Target, a DUF4177 domain-containing protein from Candidatus Staskawiczbacteria: MQKWEHLVEWGGIYNEECYEHDQIMGKVKQFTQKREQDGWELVQFQLLQIKETNGKPVIFFVWKREKK

Starting design, a 94-residue minibinder: SEEEEISLSESLLDALIIIAKALVDVSSDPDMKKLMKKKSKGGPLTYEDAKELFEEYAKKKGISKEKRKMALKAIKLLDAGEKAGYTVKFKEAQ

The two are predicted to dock like this:
């Protein structure tokens, strides 16, 4: 039995001009602070440009926390 | 062993990102986006929710061969994760 549960979360940034490194890291920090309040730990994030969003970048997060 | 645990974790991460990218592709179809919102109801999608979405996408009339293969691969990854005992959910951030 695995002791961890994971949440995979992604966010489009197509409503913001958030291509600058500092702006992206600001978003990561905001999400991390919010998710840590619920016991989530960031495993990894990826910034990917995908054609399904017309080339606009999407941030993918993988969170983990211990099961009850 | 320690190396096996690290390798499994890296393989899990790769699979989760593949599934998530596939869900973004599914959501680009208006009918599928509507179904996705209905299943999620503002919360995260379970394995079963995601699997049902990929199954519906894979049998959608007119779907490209490439998109059908992607959906079927995602189903296999979901099944493998469930069989291995991982608890994973998927959510588009608001």
């Amino acid at each position: 039995m695995q002791k961890w549960e994971h949440l995979v979360e992604w966010g489009g940034i197509y409503n913001e001009e958030c291509y600058e490194h500092d702006q992206i890291m600001g978003k990561v920090k905001q999400f991390t602070q919010k998710r840590e309040q619920d016991g989530w730990e960031l495993v990894q994030f990826q910034l990917l440009q995908i054609k399904e969003t017309n080339g606009k970048p999407v941030i993918f997060f993988v969170w983990k926390r211990e099961k009850k | 062993s320690e190396e096996e645990e690290i390798s499994l974790s890296e393989s899990l991460l790769d699979a989760l990102i593949i599934i998530a990218k596939a869900l973004v592709d599914v959501s680009s179809d208006p009918d599928m986006k509507k179904l996705m919102k209905k299943k999620s109801k503002g919360g995260p999608l379970t394995y079963e929710d995601a699997k049902e979405l990929f199954e519906e996408y894979a049998k959608k009339k007119g779907i490209s061969k490439e998109k059908r293969k992607m959906a079927l691969k995602a189903i296999k990854l979901l099944d493998a994760g469930e069989k291995a005992g991982y608890t994973v959910k998927f959510k588009e951030a608001q």

The site lay mainly on the target's strands. The binder's first helix, from L13 to S28, rested against a largely hydrophobic surface that included target V8, W10, V43, L48, I50, F60 and V62, with E52 at one end. The binder's C-terminal stretch, T87 to A93, ran alongside the target's first strand and made backbone hydrogen bonds to H6, V8 and W10.

All structures and binding outcomes here came from computational prediction, and none was measured. Each step was built on the baseline, meaning the best design up to that point.

In step 1, introducing L23M/V24L/A93R left the predicted affinity about the same. Both helix positions stayed against target W10, while L24 exchanged target F60 for V58. R93 formed a salt bridge with target E9 but also approached the positive target R35, so attraction and repulsion may have offset each other. The starting design remained the baseline.

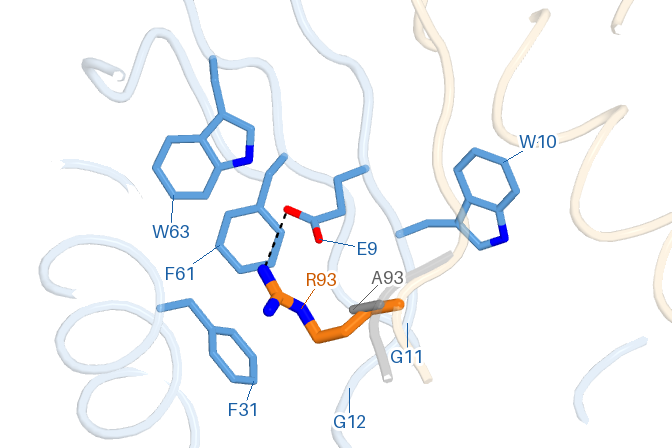
A93R near target E9, W10 and F31, with the old side chain gray, the new one orange and target residues blue. Throughout, dashed lines are the polar contacts of just the one model drawn; only those that persist from model to model count as bonds in the text.

In step 2, the K89Y/K91R variant was expected to bind more strongly. Both strand lysines had contributed only backbone hydrogen bonds. With those intact, Y89 lay against target E5, and R91 reached across target L7 to form a salt bridge with E9, despite the nearby target R35. Binder P44 also met target L7. The strand's side chains now seemed to supplement its backbone pairing, and this variant became the baseline.

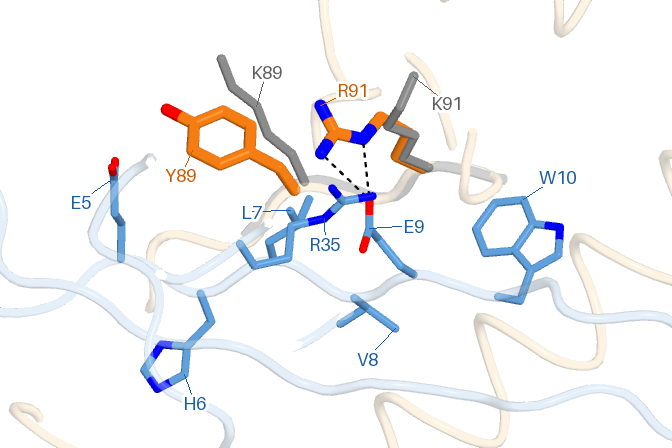
K89Y and K91R beside target residues E5 to W10 and R35.

In step 3, where S7T/L8I/K21R was made, modelled affinity was preserved. Binder positions 7 and 8 had no lasting hold on the target before or after. R21 kept target F60 and traded L48 for I50, still a long, charged side chain on a hydrophobic patch. The changes were not kept.

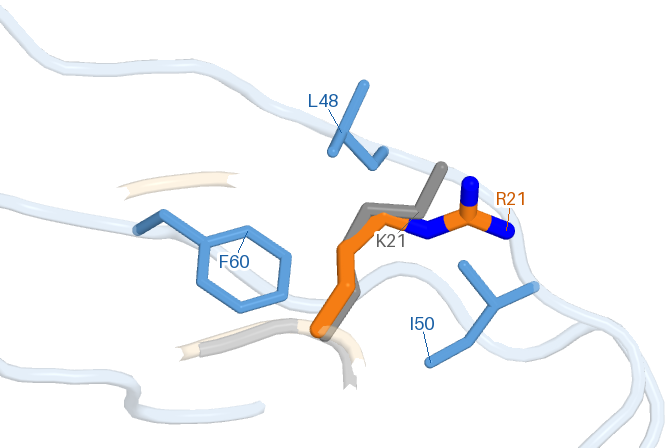
K21R with target L48, I50 and F60.

In step 4, the computed affinity with E2D/M70K roughly equalled the baseline's. Neither position, in the N-terminal loop or the fourth helix, engaged the target consistently in either form, and the baseline stood.

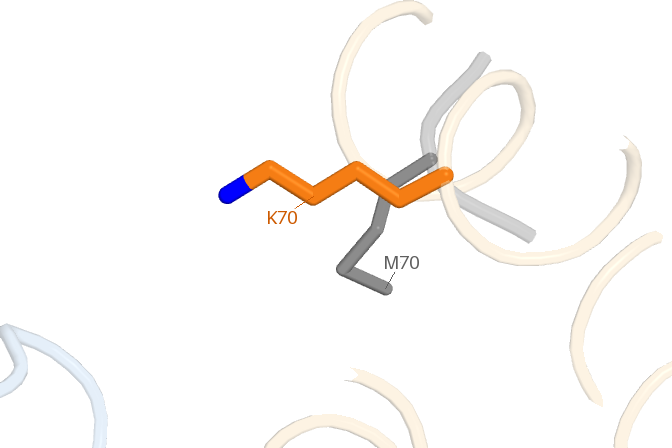
M70K, with no target residue close enough to be drawn.

In step 5, I6V/D25S/Y89F was predicted to bind as well as the baseline. Position 6 stayed clear of the target, and S25 removed a negative charge beside target E52. F89 kept its backbone bonds but lost the contact with target E5. Either the tyrosine hydroxyl mattered little or a small gain hid its loss. Nothing was carried forward.

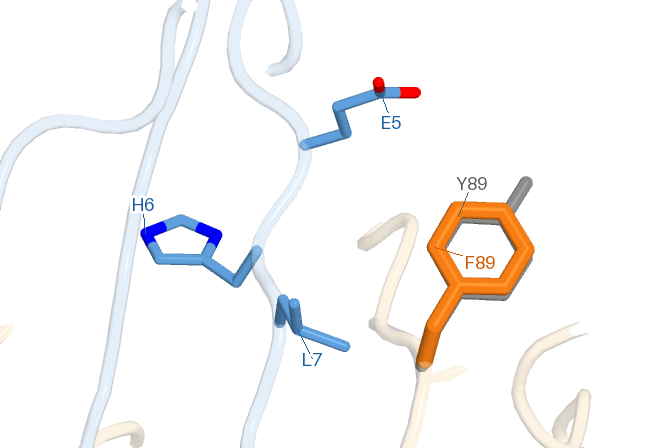
Y89F beside target E5, H6 and L7.

In step 6, I6V/L23Y/Y86H produced looser binding in the model. Y23 met target W10 as leucine had, H86 lost a faint contact with target Q2, and binder L13 lost target V43. Since I6V had just been tolerated, suspicion fell on the other two changes, although the contacts did not clearly explain the drop. The variant was discarded.

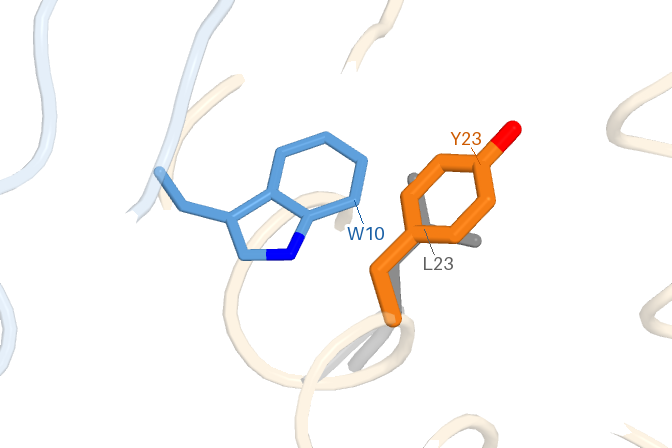
L23Y next to target W10.

In step 7, introducing L16N/R91K decreased the predicted affinity. N16 placed a polar amide against target V8, where leucine had offered a hydrophobic match. K91 retained the backbone bonds but gave up the salt bridge with target E9 and the contact with L7. Either change could have been costly, and neither was kept.

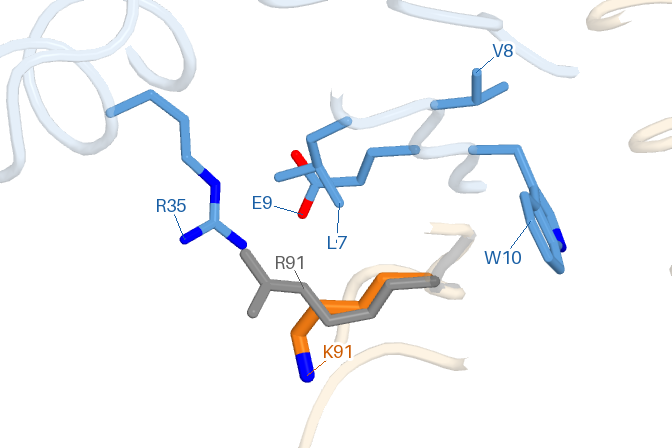
R91K with target L7, E9 and R35.

In step 8, the K21I/Y86Q/A93F variant was expected to bind on par with the baseline. I21 lay against target I50 and F60, and Q86 grazed target Q2 as tyrosine had. Alanine 93 had touched target E9 and F31, and phenylalanine extended this to W10, G11, I59 and F61. The broader contact brought no net gain, so the baseline stayed.

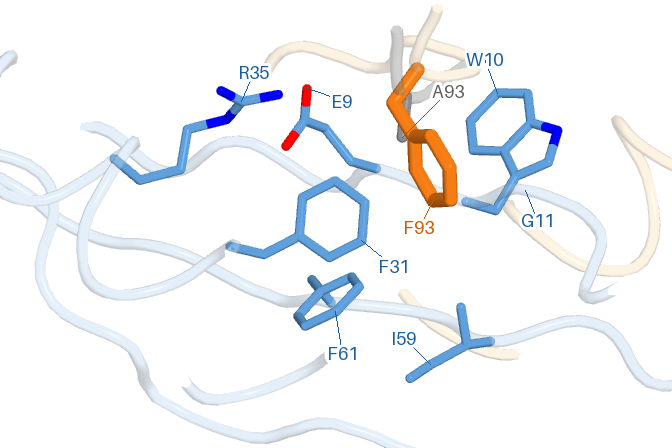
A93F among target E9, W10, F31, I59 and F61.

In step 9, with P44K/F90E/A93G, modelled affinity fell sharply, and the binder could no longer be placed reliably. Previously P44 had met target L7, F90 had covered target V8 and W10, and A93 had touched target E9 and F31. A carboxylate on the hydrophobic V8 and W10 surface was a plausible cause, but losing the proline or loosening the tail with glycine could also have contributed. All were dropped.

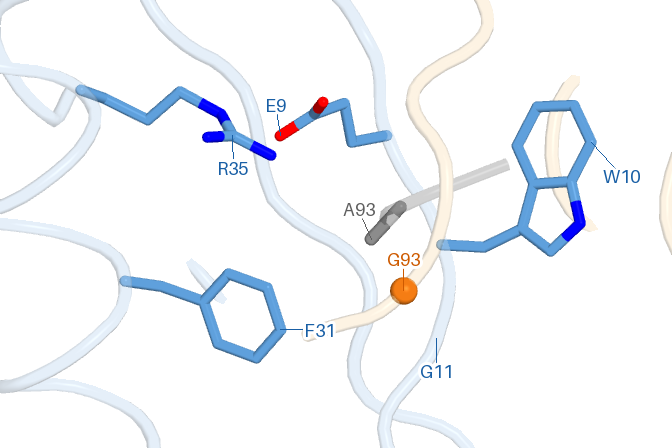
A93G laid onto the earlier design's pose, near target E9, W10 and F31.

In step 10, the predicted affinity with D25N/V88I/A93L matched the baseline's. N25 replaced a like-charge encounter with a hydrogen bond to target E52, and L93 spread onto target W10, G11 and F61. I88, however, only brushed target H6 and V8, whereas valine had sat firmly against H6. Any gains and losses apparently balanced, and the baseline was retained.

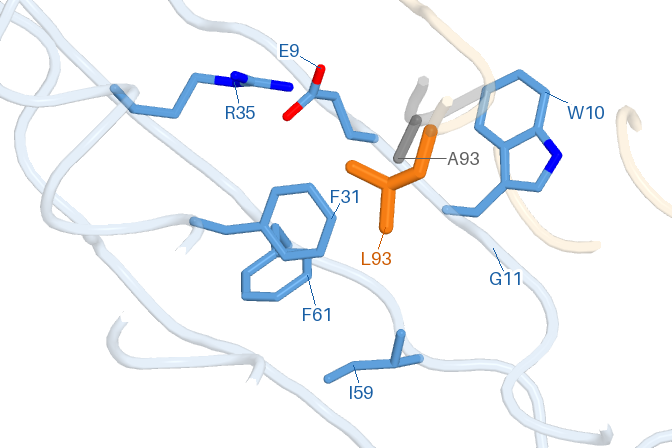
A93L near target W10, G11, F31 and F61.

In step 11, S7D/A93M was likewise computed to bind about as well as the baseline. The previously idle position 7 formed a salt bridge with target K64, and M93 reached the same residues as leucine had. Extra contacts at the binder's ends seemed to count for little, and these were not kept.

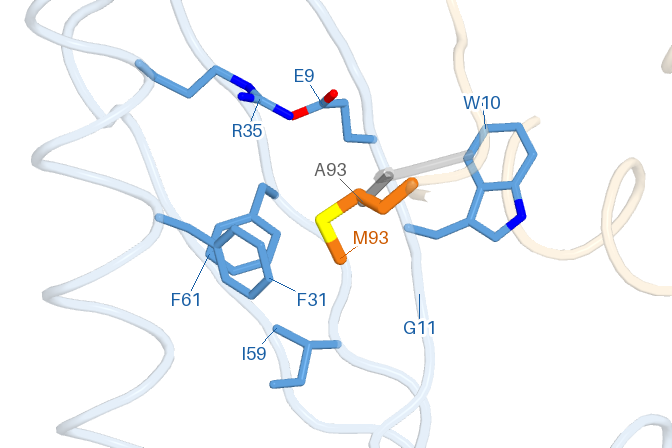
A93M near target E9, W10, F31 and F61.

In step 12, K21I/S28Q/M70K produced tighter predicted binding. Where lysine 21 had met target L48 and F60, isoleucine lay against I50, E52 and F60, a reasonable fit for a mostly nonpolar patch. Q28 skimmed target E52 as serine had. K70 now formed a salt bridge with target E52, although it also neared target K51. K21I and M70K had each appeared in a neutral step, so the gain may have depended on the combination or on Q28. This became the baseline.

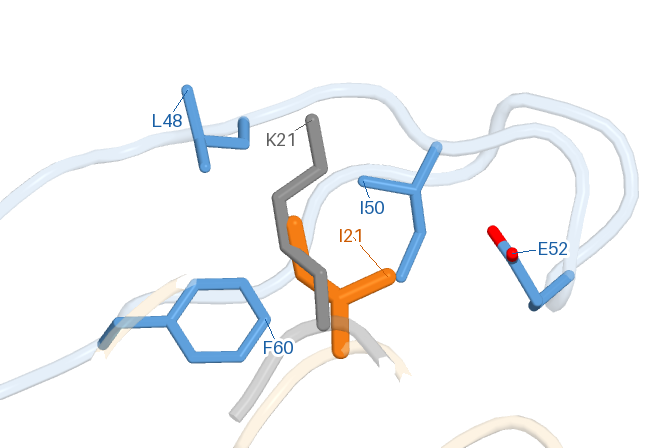
K21I with target L48, I50, E52 and F60.

In step 13, introducing I21E/Q28E/R91K greatly decreased the modelled affinity. E21 put a charge against target L48 and F60, E28 brought another close to the acidic target E52, and binder K70 lost its salt bridge there. K91 again let go of target L7 and E9. Both steps containing R91K had now fared worse, which suggested a preference for arginine without isolating it. The baseline was unchanged.

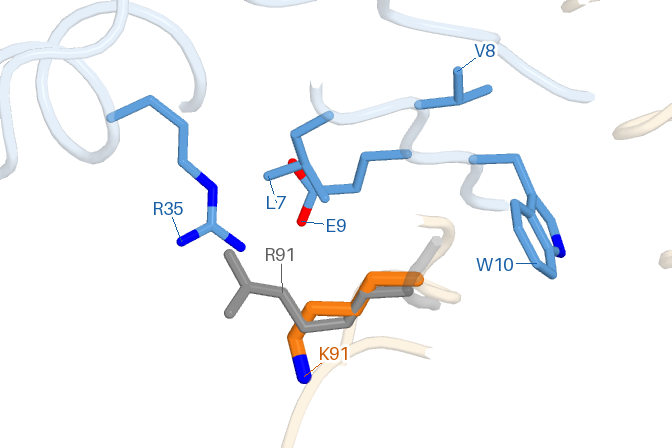
R91K beside target L7, V8, E9, W10 and R35.

In step 14, the A20F/G85T variant was expected to bind far more weakly. Alanine 20 had rested on target F60, and phenylalanine also reached W10, L48, I50 and V58. Yet binder I21 lost target F60, and binder V24 lost both I50 and F60, as though the ring had wedged the helix away. T85, in place of a glycine that grazed target Q2, added a backbone bond to target W4. The pair was rejected despite its new contacts.

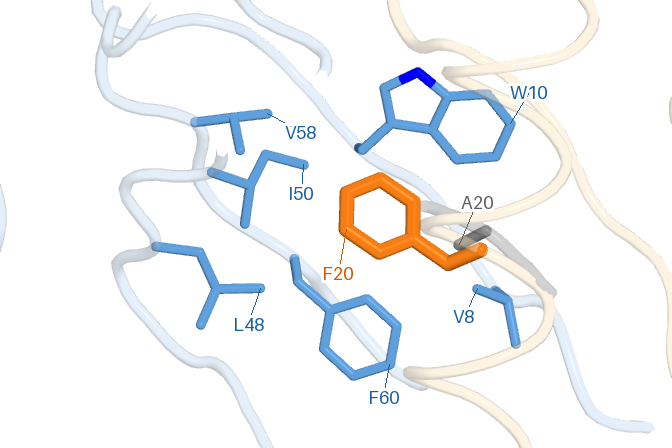
A20F among target W10, L48, I50, V58 and F60.

In step 15, where L13V/I17M/A93M was made, computed affinity held steady. The shorter V13 loosened its hold on target V62, M17 kept target F60 and added Q46, and M93 spread out as before. Binder I21 lost target I50. These hydrophobic exchanges appeared tolerable together, but were not adopted.

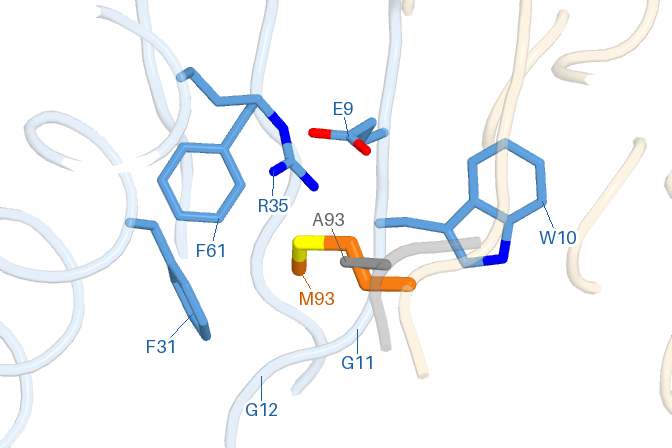
A93M with target E9, W10, G11, F31 and F61.

In step 16, the predicted affinity with A20G/E66D/E92L trailed the baseline's. G20 only grazed target V8 and F60, having lost the methyl group that rested on F60, and glycine also tends to destabilize helices. The shorter D66 lost the salt bridge that glutamate had made with target K51, while L92 stayed against target W10. The changes at 20 and 66 were the likelier causes, and the baseline stood.

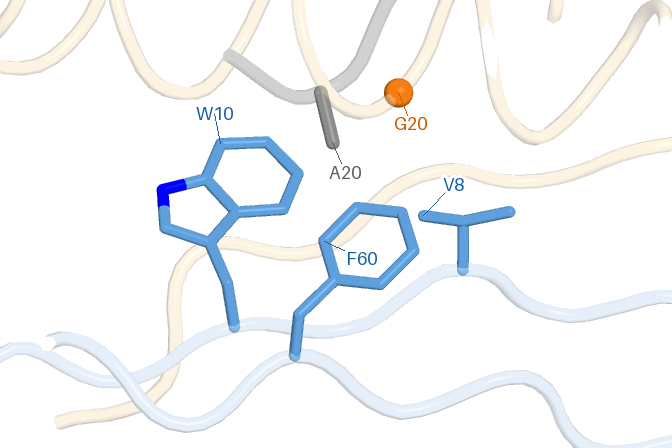
A20G near target V8, W10 and F60.

In step 17, L12N/L16Q/V88R was predicted to bind much less tightly, with no dependable arrangement of the complex emerging. L16 had lain against target V8 and V88 against target H6, while L12 had made no lasting target contact. Replacing these hydrophobic residues with polar or charged ones may have disrupted the interface, the binder's own fold, or both. The variant was set aside.

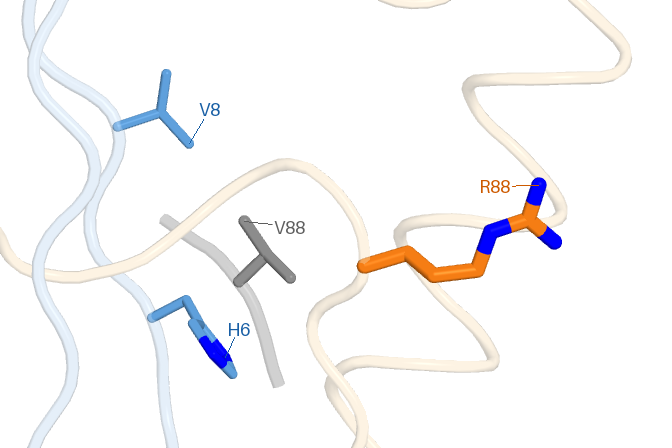
V88R laid onto the earlier design's pose, beside target H6 and V8.

In step 18, F90K/E92W produced far looser modelled binding, and the binder shifted on the target. K90 made only glancing contact with target V8 and none with W10, both of which phenylalanine had covered. W92 still met target W10, but binder T87 lost its hydrogen bond to target K67. Together with step 9, this suggested that a charge of either sign suited position 90 poorly. The changes were not kept.

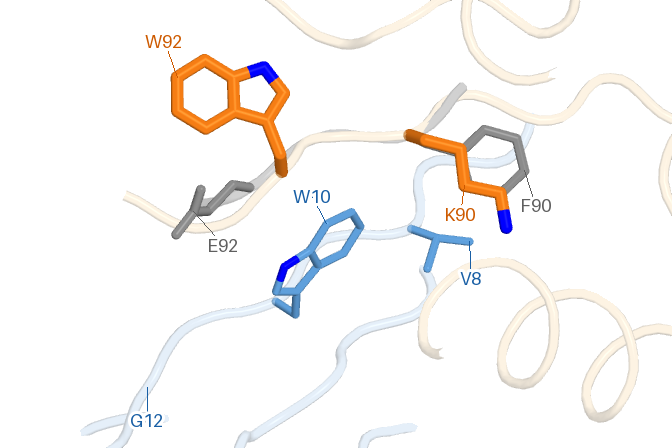
F90K and E92W with target V8, W10 and G12.

The best design was therefore that of step 12, carrying K21I/S28Q/M70K/K89Y/R91 from the two accepted steps, with R91 arising from K91R. It had a confidently modelled interface and was predicted to bind far better than the start.

Final design: SEEEEISLSESLLDALIIIAIALVDVSQDPDMKKLMKKKSKGGPLTYEDAKELFEEYAKKKGISKEKRKKALKAIKLLDAGEKAGYTVYFREAQ

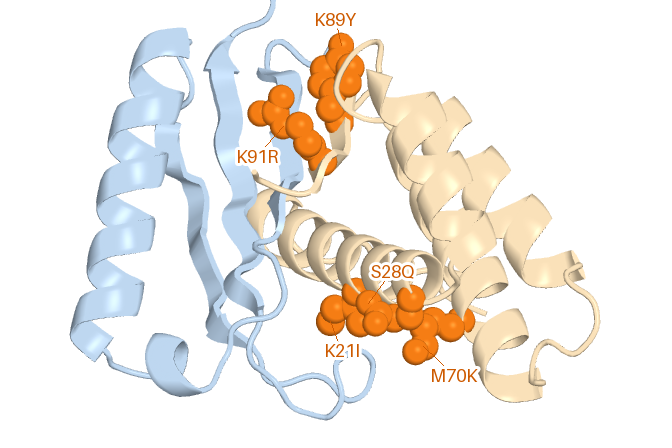
The whole final complex, with the target pale blue, the binder pale orange and the side chains that differ from the start as orange spheres.

Overall, the predictions favored a binder strand paired with target H6, V8 and W10, beside a helix fitted closely to the hydrophobic surface. On the strand, they favored an aromatic residue at 89, phenylalanine at 90 over target V8 and W10, and arginine at 91 reaching target E9. On the helix, they favored leucine at 16, a small alanine at 20, and hydrophobic residues at 21 and 24 facing target I50 and F60. At the rim, binder E66 and K70 complemented target K51 and E52. Position 93 accepted several larger side chains without evident benefit.

Because changes came in groups, these preferences remained inferences. The features to avoid, as predicted, were polar residues at 16, charges at 90, either a bulky ring or glycine at 20, a return to lysine at 91, and added acidic residues near target E52.